Designing a minibinder for a ubiquitin-related domain

A valine sits on one of the target's helices, a small nonpolar residue with arginines for neighbours. The site around it belongs to a putative ubiquitin-related domain-containing protein from Asteroideae, and the binder is a helical protein of 90 residues. All structures and outcomes here are computed predictions, and none has been checked by experiment.

Target sequence: MGSPLVPVKLENENEINLKVVSQLNELDQYFRVKRDEPMQQLMIRWSVRADVQDYRTCRFLFDGKRVDEKKTPKELKMEDGDSIDVFTELIGG

Starting binder: QSILEEVLLSEGDFSRSLIERAFEQVRRELEELEELLEEGGGSEESRQRLEMFRTQFQAFRQALENSDPEILREEIRLFIRKFLRFIRSQ

Predicted starting complex, target first:
């Protein structure tokens, strides 16, 4: 994917903003993502911000359904401003 | 460490070359710290945090093969900052 020379706007062909909601972060986290990249990218990025060792120990839900990390936002029909819920396993107990 | 600090102080676009050099430094530091902790020099907390950094580092390497470093910019900087704080505390 080359660098775009055209200004990028919301709802453009390739990028959207997604909100991630979790109790581990006091504030909702927003990520600008490419619609054609696997959700794994977002999960990794979220785990760094949340100080979570391995995103695979978490469940990411979109519209109540588990998000397959190998699927893209485009394949999952995600749109700009959509929200993803994250639930983590209990640590230490 | 100077390359890791360069990433933190960068105000411009991340070049792939800069990130590759920084990640090579991270790899070396992780290996050295792993050896140190294997010799019984670290707490259980330090070993757990080392494992966290190792796992996240591997995930970042995989992500960079598939993404423009600029889209990962905030997360790369945060990871490097946390990593530097961790190794300095050891």
């Amino acid at each position: 994917m080359g660098s775009p020379l055209v200004p990028v706007k919301l709802e453009n062909e390739n990028e959207i903003n997604l909100k991630v909601v979790s109790q581990l972060n006091e504030l909702d986290q927003y990520f600008r993502v490419k619609r054609d990249e696997p959700m794994q990218q977002l999960m990794i990025r979220w785990s760094v911000r949340a100080d979570v060792q391995d995103y695979r120990t978490c469940r990411f839900l979109f519209d109540g359904k588990r998000v397959d990390e190998k699927k893209t936002p485009k394949e999952l029909k995600m749109e700009d401003g959509d929200s993803i819920d994250v639930f983590t396993e209990l640590i230490g107990g | 460490q100077s390359i890791l600090e360069e990433v933190l102080l960068s105000e411009g676009d991340f070049s792939r070359s800069l990130i590759e050099r920084a990640f090579e430094q991270v790899r070396r530091e992780l290996e050295e710290l792993e050896e140190l902790l294997e010799e019984g020099g670290g707490s259980e907390e330090s070993r757990q945090r080392l494992e966290m950094f190792r796992t996240q580092f591997q995930a970042f390497r995989q992500a960079l093969e598939n993404s423009d470093p600029e889209i990962l910019r905030e997360e790369i900087r945060l990871f490097i900052r946390k990593f530097l704080r961790f190794i300095r505390s050891q």

The binder faces that valine, target V48, with its third and fourth helices. Each trial makes one or more substitutions in the parent sequence, the best binder up to that point, and is compared with it.

Trial 1. What happens to predicted affinity when S67Y is introduced into the loop between these helices? Result: Predicted affinity falls. Binder S67 donates or accepts a hydrogen bond with target Q41. With the much larger tyrosine, the complex cannot be modelled reliably, so the cause is unclear. The parent sequence stays.

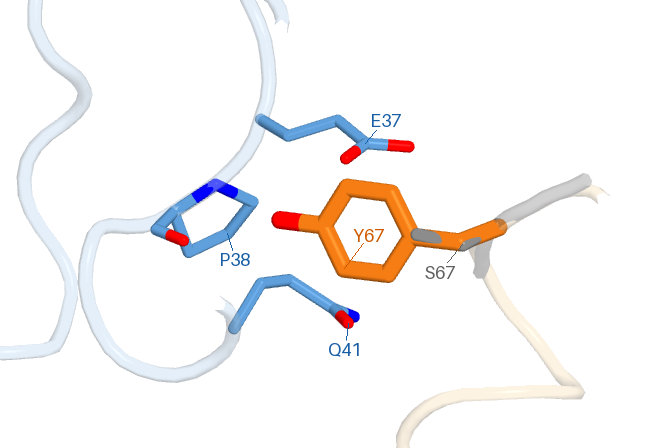
Binder S67Y near target E37, P38 and Q41, with the variant laid onto the earlier pose, the old side chain gray, the new one orange and target residues blue. In every panel, a dashed line is a polar contact in that particular model; a bond that most other predictions lack is treated as absent in the text.

Trial 2. Are Q56L in helix 3 and L72M and E75D in helix 4 together favourable or unfavourable for binding? Result: Unfavourable, as predicted, and all are dropped. Binder Q56 hydrogen-bonds to the backbone of target V52, L72 rests against target R45, and E75 forms salt bridges with target R45 and R49. Leucine cannot make that side-chain hydrogen bond and aspartate has less reach, but the variant's placement is uncertain and no one substitution can be blamed.

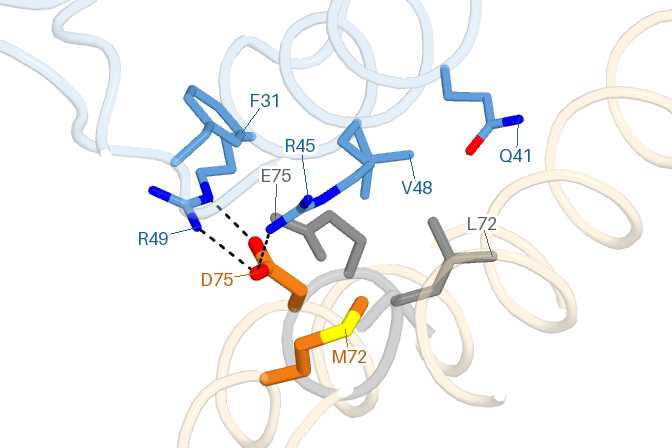
Binder E75D and L72M with target F31, Q41, R45, V48 and R49.

Trial 3. Does E51L, in helix 3, make the binder stickier to the target? Result: No, it is predicted to be less sticky. Binder E51 only grazes target Q53, and the leucine variant finds no dependable binding position. So light a contact does not explain the loss. The glutamate stays.

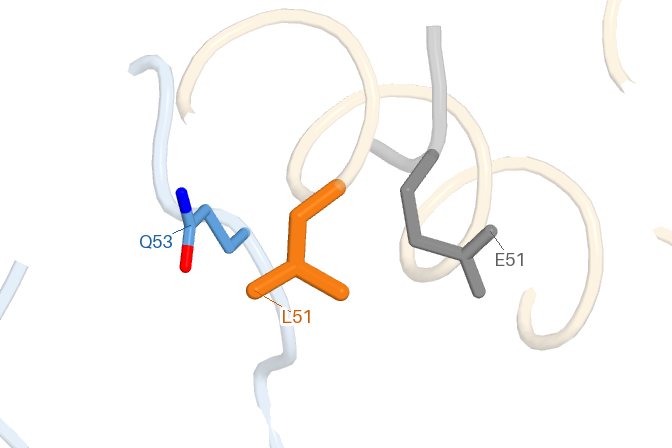
Binder E51L beside target Q53.

Trial 4. Is it true that N66R, at the end of helix 3, would leave binding unaffected? Result: No, predicted binding drops. Binder N66 brushes target E37 and Q41. An arginine could in principle pair with E37, but no trustworthy complex emerges to show such a pairing, and the asparagine is kept.

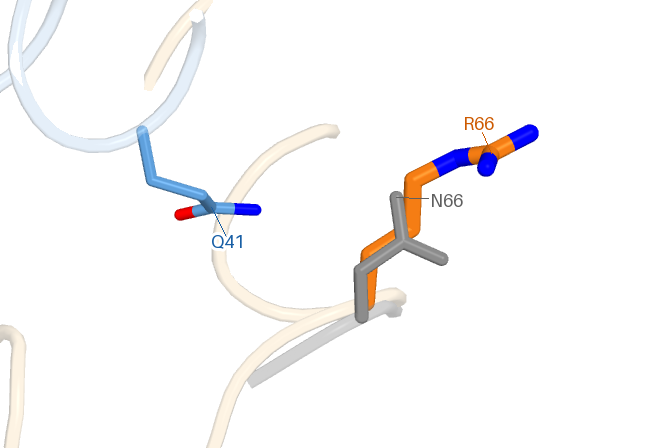
Binder N66R near target Q41, with the variant laid onto the earlier pose.

Trial 5. What happens to predicted affinity with L72F, in helix 4? Result: It rises. The leucine lies against target R45, while the phenylalanine reaches both R45 and Q41. Binder F60 also gains contact with target I44. The broad ring probably covers more of the carbon-rich stems of these polar side chains. L72F joins the parent sequence.

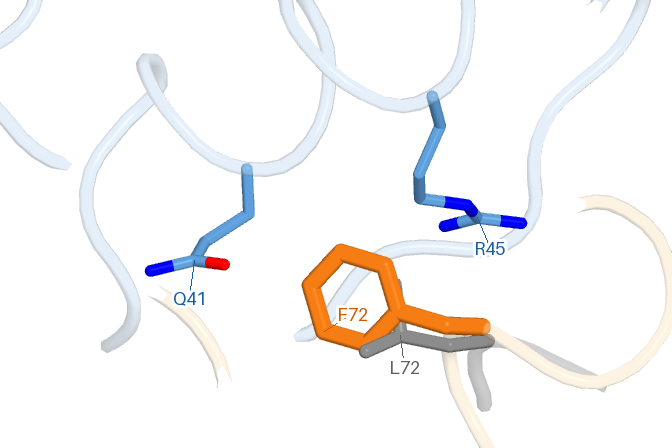
Binder L72F with target Q41 and R45.

Trial 6. Is E75W, in helix 4, favourable or unfavourable for binding? Result: Strongly unfavourable in the prediction. Binder E75 lies across target R45, V48 and R49 and pairs its negative charge with both arginines. Tryptophan removes the charge and adds bulk, either of which may be why the variant has no well-defined placement. E75 stays.

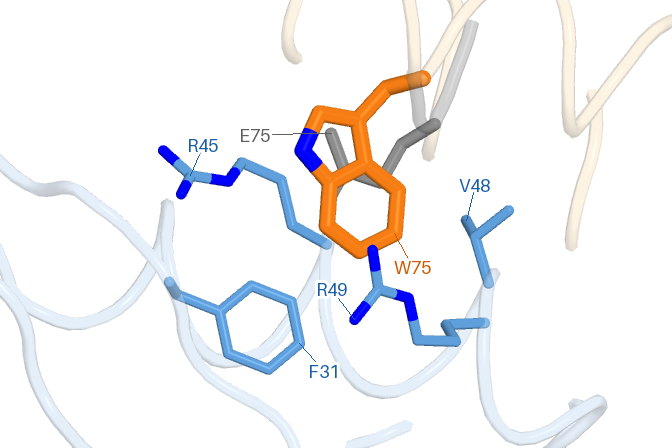
Binder E75W with target F31, R45, V48 and R49.

Trial 7. With F72 in place, does the loop substitution S67Y make the binder stickier? Result: Yes, it is predicted to be much stickier. In this parent sequence, S67 only skims target E37 and Q41. The tyrosine settles against target P38 and Q41 and hydrogen-bonds to Q40, apparently outweighing the lost contacts of binder A59 with target I44 and binder I71 with target K34. Only L72F separates this trial from trial 1, so the value of a substitution can depend on the surrounding sequence. S67Y is carried forward.

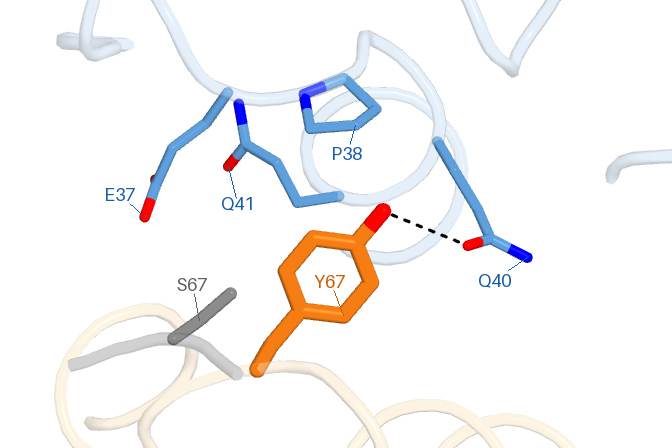
Binder S67Y with target E37, P38, Q40 and Q41.

Trial 8. Would M52T, in helix 3, leave binding unaffected? Result: No, predicted binding drops sharply. Binder M52 spans target D51 and Q53. The shorter threonine touches and hydrogen-bonds to Q53 but gives up D51. Binder T55 loses its own hydrogen bond to Q53, and binder I71 leaves target Q41. A gained salt bridge from binder E74 to target R49 evidently does not compensate, and the parent sequence stays.

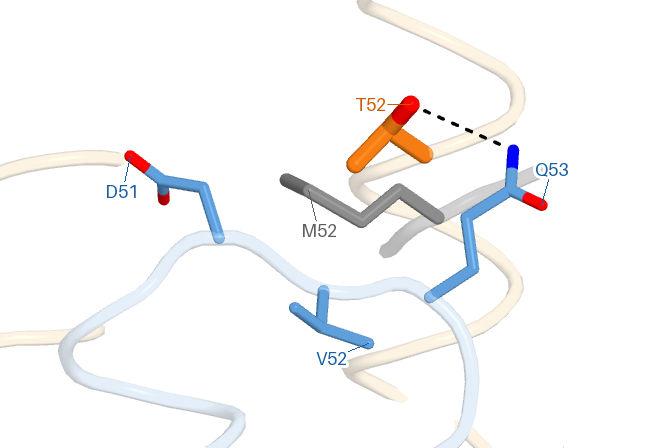
Binder M52T with target D51, V52 and Q53.

Trial 9. What does L78D, in helix 4, do to predicted affinity? Result: It falls a long way. Binder L78 presses against target V48 and R49, whereas aspartate hardly reaches either and forms no salt bridge with the arginine. This spot seems to need nonpolar bulk despite the nearby positive charge. L78 is kept.

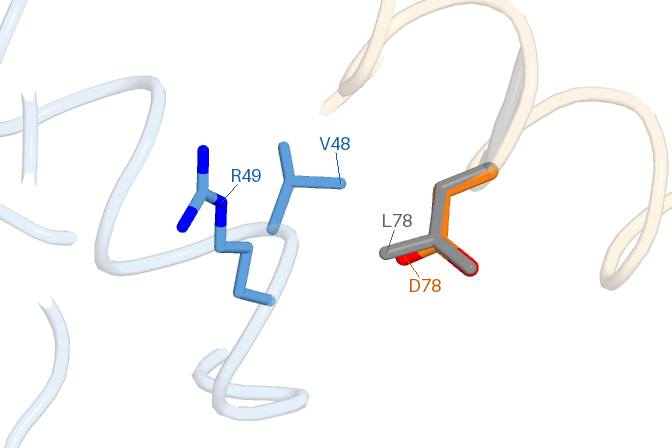
Binder L78D with target V48 and R49.

Trial 10. Is E34A, in helix 2, favourable or unfavourable for binding? Result: Neither; the prediction looks neutral. Binder position 34 makes no lasting contact with the target as glutamate or as alanine, which fits the lack of effect. The substitution is not adopted.

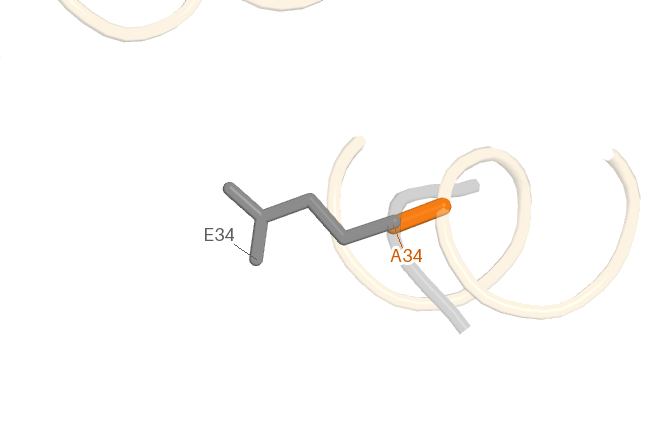
Binder E34A, with no target residue near enough to draw.

Trial 11. Does Y67W, in the loop, make the binder stickier? Result: No, it is predicted to be far less sticky. Tryptophan still lies against target P38 and Q41 and also touches Q40, but the tyrosine's hydrogen bond to Q40 is gone. The shape and hydroxyl of tyrosine probably matter more than ring size. Y67 stays.

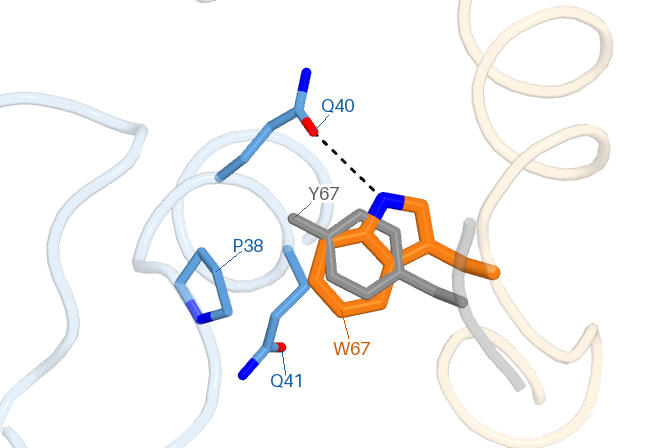
Binder Y67W with target P38, Q40 and Q41.

Trial 12. Is it true that Q56K in helix 3, with I71P and F79I in helix 4, would leave binding unaffected? Result: No, predicted binding drops steeply. Binder Q56 touches target V48 and hydrogen-bonds to the backbone of S47 and V52. Lysine trades these for a salt bridge with target D51 and contact with V52 and Q53.

Proline, which often disturbs helices, largely loses binder I71's contact with target Q41 and R45, and binder position 79 loses its faint touch on V48. Binder M52 and T55 also give up contacts around target Q53 and D54. The effects cannot be separated, and the whole set is discarded.

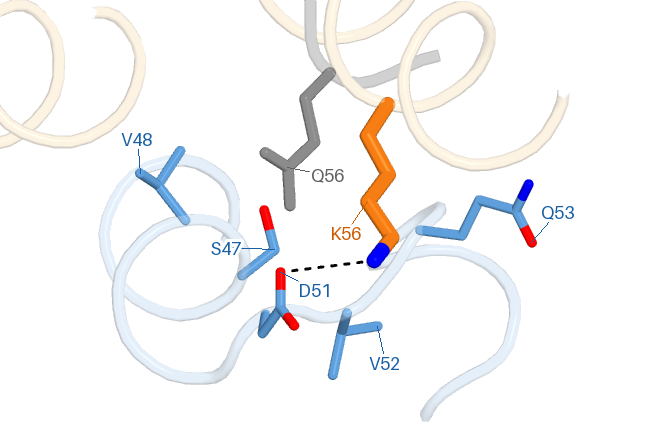
Binder Q56K with target S47, V48, D51, V52 and Q53.

Trial 13. What happens to predicted affinity when E75W is tried with Y67 present? Result: It falls heavily. The glutamate's salt bridges to target R45 and R49 are again removed, and again the complex cannot be placed with confidence. The improved loop does not rescue this substitution, so E75 remains.

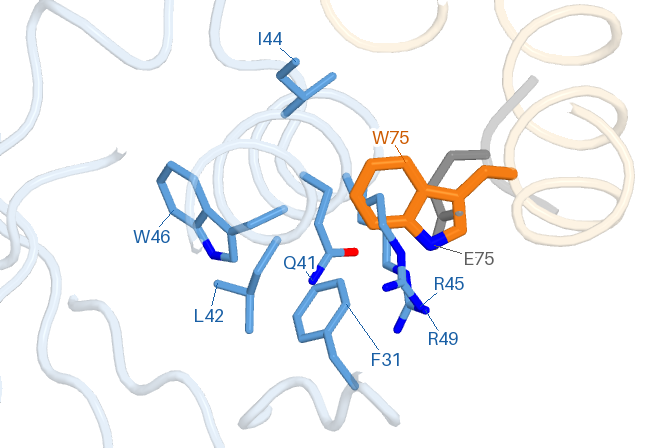
Binder E75W laid onto the earlier pose, among target residues including F31, I44, R45, W46 and R49.

Trial 14. Are E51R and F60L in helix 3, with K82L in helix 4, favourable or unfavourable for binding? Result: Strongly unfavourable, as modelled. Binder F60 covers target I44 and V48, while K82 hydrogen-bonds to the V48 backbone and forms a salt bridge with target D51. In the variant the binder moves, and none of the substituted positions holds a contact. Leucine cannot replace the lysine's polar bonds, a plausible cause that this combination does not isolate. The parent sequence stays.

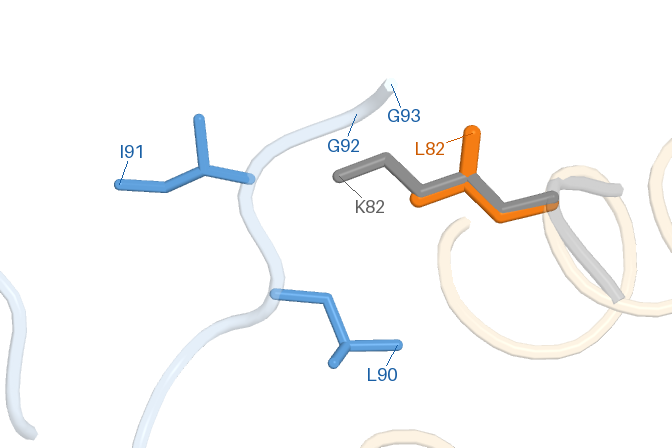
Binder K82L with target L90, I91, G92 and G93, the old binder laid onto the new pose.

Trial 15. Does E51D, in helix 3, make the binder stickier? Result: No, it is predicted to be about equally sticky. Aspartate keeps the negative charge and the same glancing contact with target Q53, so side-chain length seems to matter little here. E51 is retained.

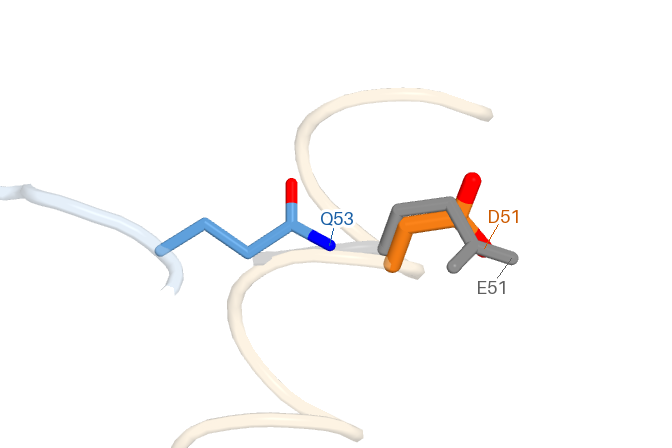
Binder E51D beside target Q53.

Trial 16. Would M52Q, in helix 3, leave binding unaffected? Result: No, predicted binding drops greatly. Glutamine is close to methionine in length but more polar, and it keeps contact with target Q53 while losing D51. Further away, binder Y67 loses its hydrogen bond to target Q40, which hints at a subtle change in fit across the site. M52 stays.

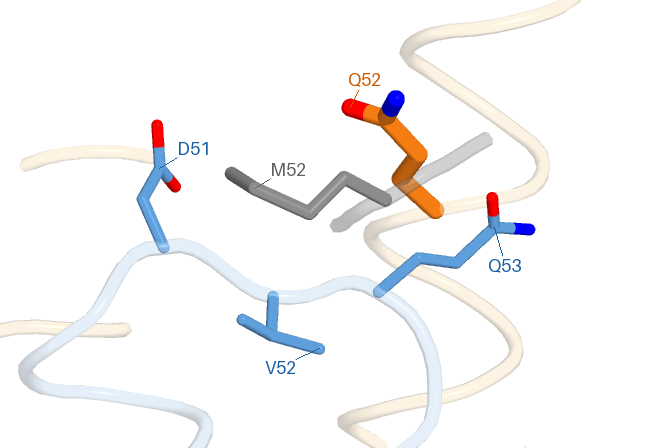
Binder M52Q with target D51, V52 and Q53.

Trial 17. How does predicted affinity respond to F23L, in helix 2? Result: It holds steady. Neither side chain engages the target consistently. Binder E74 gains a salt bridge with target R49 and binder F60 loses target I44, with no clear net effect. The substitution is left out.

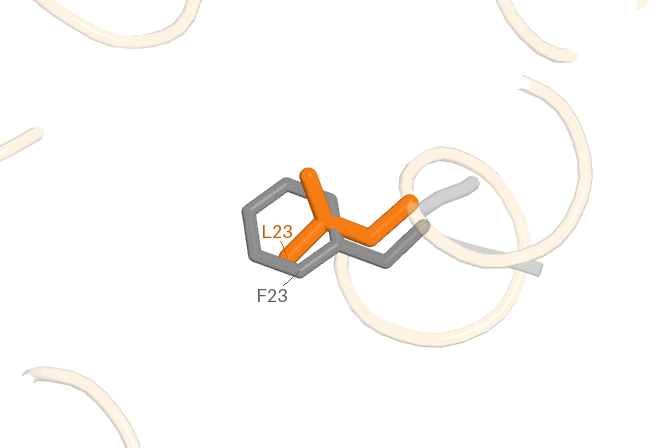
Binder F23L, with no target residue within drawing range.

Trial 18. Is M52R, in helix 3, favourable or unfavourable for binding? Result: It is predicted to be very unfavourable. Arginine forms a salt bridge with target D51 and still touches Q53, but binder T55 loses its hydrogen bond to Q53 and binder Q56 leaves target V48. In this parent sequence, each polar replacement for methionine costs contacts elsewhere, which may explain their shared outcome. M52 is kept.

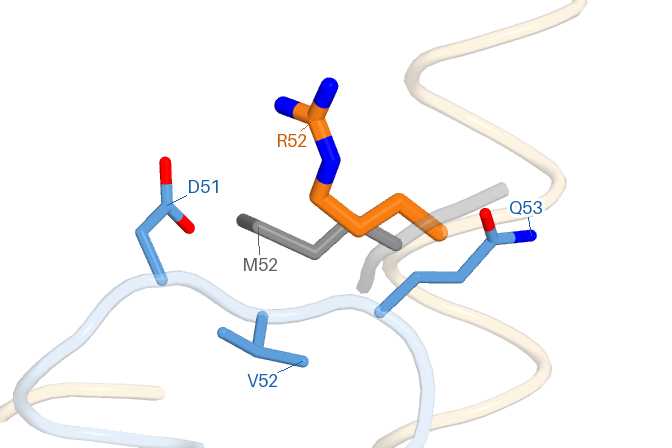
Binder M52R with target D51, V52 and Q53.

Trial 19. Do M52T and F60L in helix 3, with I71D in helix 4, make the binder stickier? Result: Yes, it is predicted to be stickier, and all are adopted. Binder I71 rests against target Q41 and R45. Aspartate instead forms a salt bridge with target K34 and a backbone hydrogen bond with R45, although it lies near the like-charged E37.

Binder T52 keeps target Q53 but loses D51, and L60 keeps target V48 but loses I44. Meanwhile binder A59 regains I44, binder Y67 extends to E37, and binder Q48 hydrogen-bonds to Q53. M52T fares badly alone, and F60L and I71D are never tried singly, so the credit belongs to the combination.

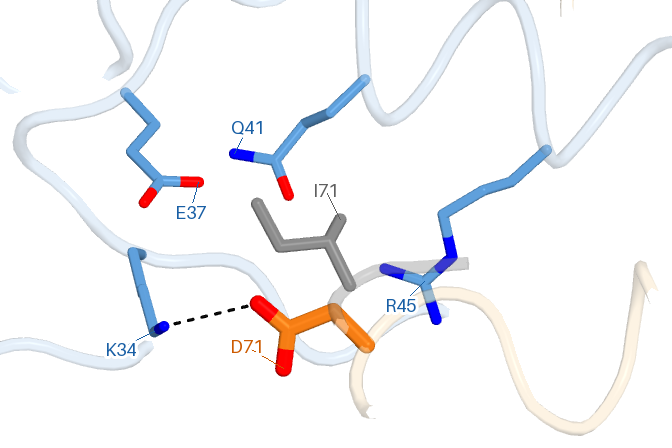
Binder I71D with target K34, E37, Q41 and R45.

The best design overall carries M52T, F60L, S67Y, I71D and L72F. It is predicted to bind far better than the starting binder, and its interface is modelled with confidence.

Final binder: QSILEEVLLSEGDFSRSLIERAFEQVRRELEELEELLEEGGGSEESRQRLETFRTQFQALRQALENYDPEDFREEIRLFIRKFLRFIRSQ

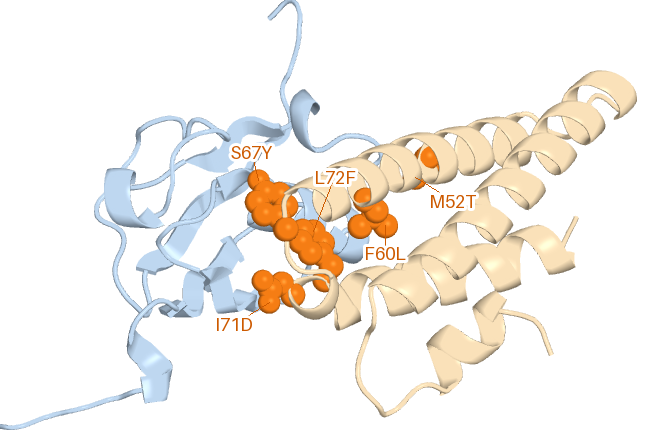
The whole final complex, with the target pale blue, the binder pale orange and the side chains that differ from the start as orange spheres.

Along the target's helix, the predictions favour nonpolar cover framed by polar bonds. Binder A59 and L60 meet target I44 and V48, leucine at binder position 78 lies against target R49, and phenylalanine at 72 spans target Q41, I44 and R45. Once F72 is present, tyrosine at binder position 67 suits target P38, Q40 and Q41, offering both a ring and a hydroxyl.

Among the polar residues, the predictions favour glutamate at binder position 75, facing target R45 and R49. They also support keeping binder Q56 for the backbone of target S47 and V52, and binder K82 for target D51, though these are changed only in combinations. Binder T52 by target Q53 and binder D71 by target K34 are supported only as a set with L60.

The predictions argue against tryptophan at binder positions 67 and 75, aspartate at 78, and a lone polar replacement of M52. They also warn against trading established packing and hydrogen bonds for a new salt bridge, which on this target is no guarantee of better predicted binding.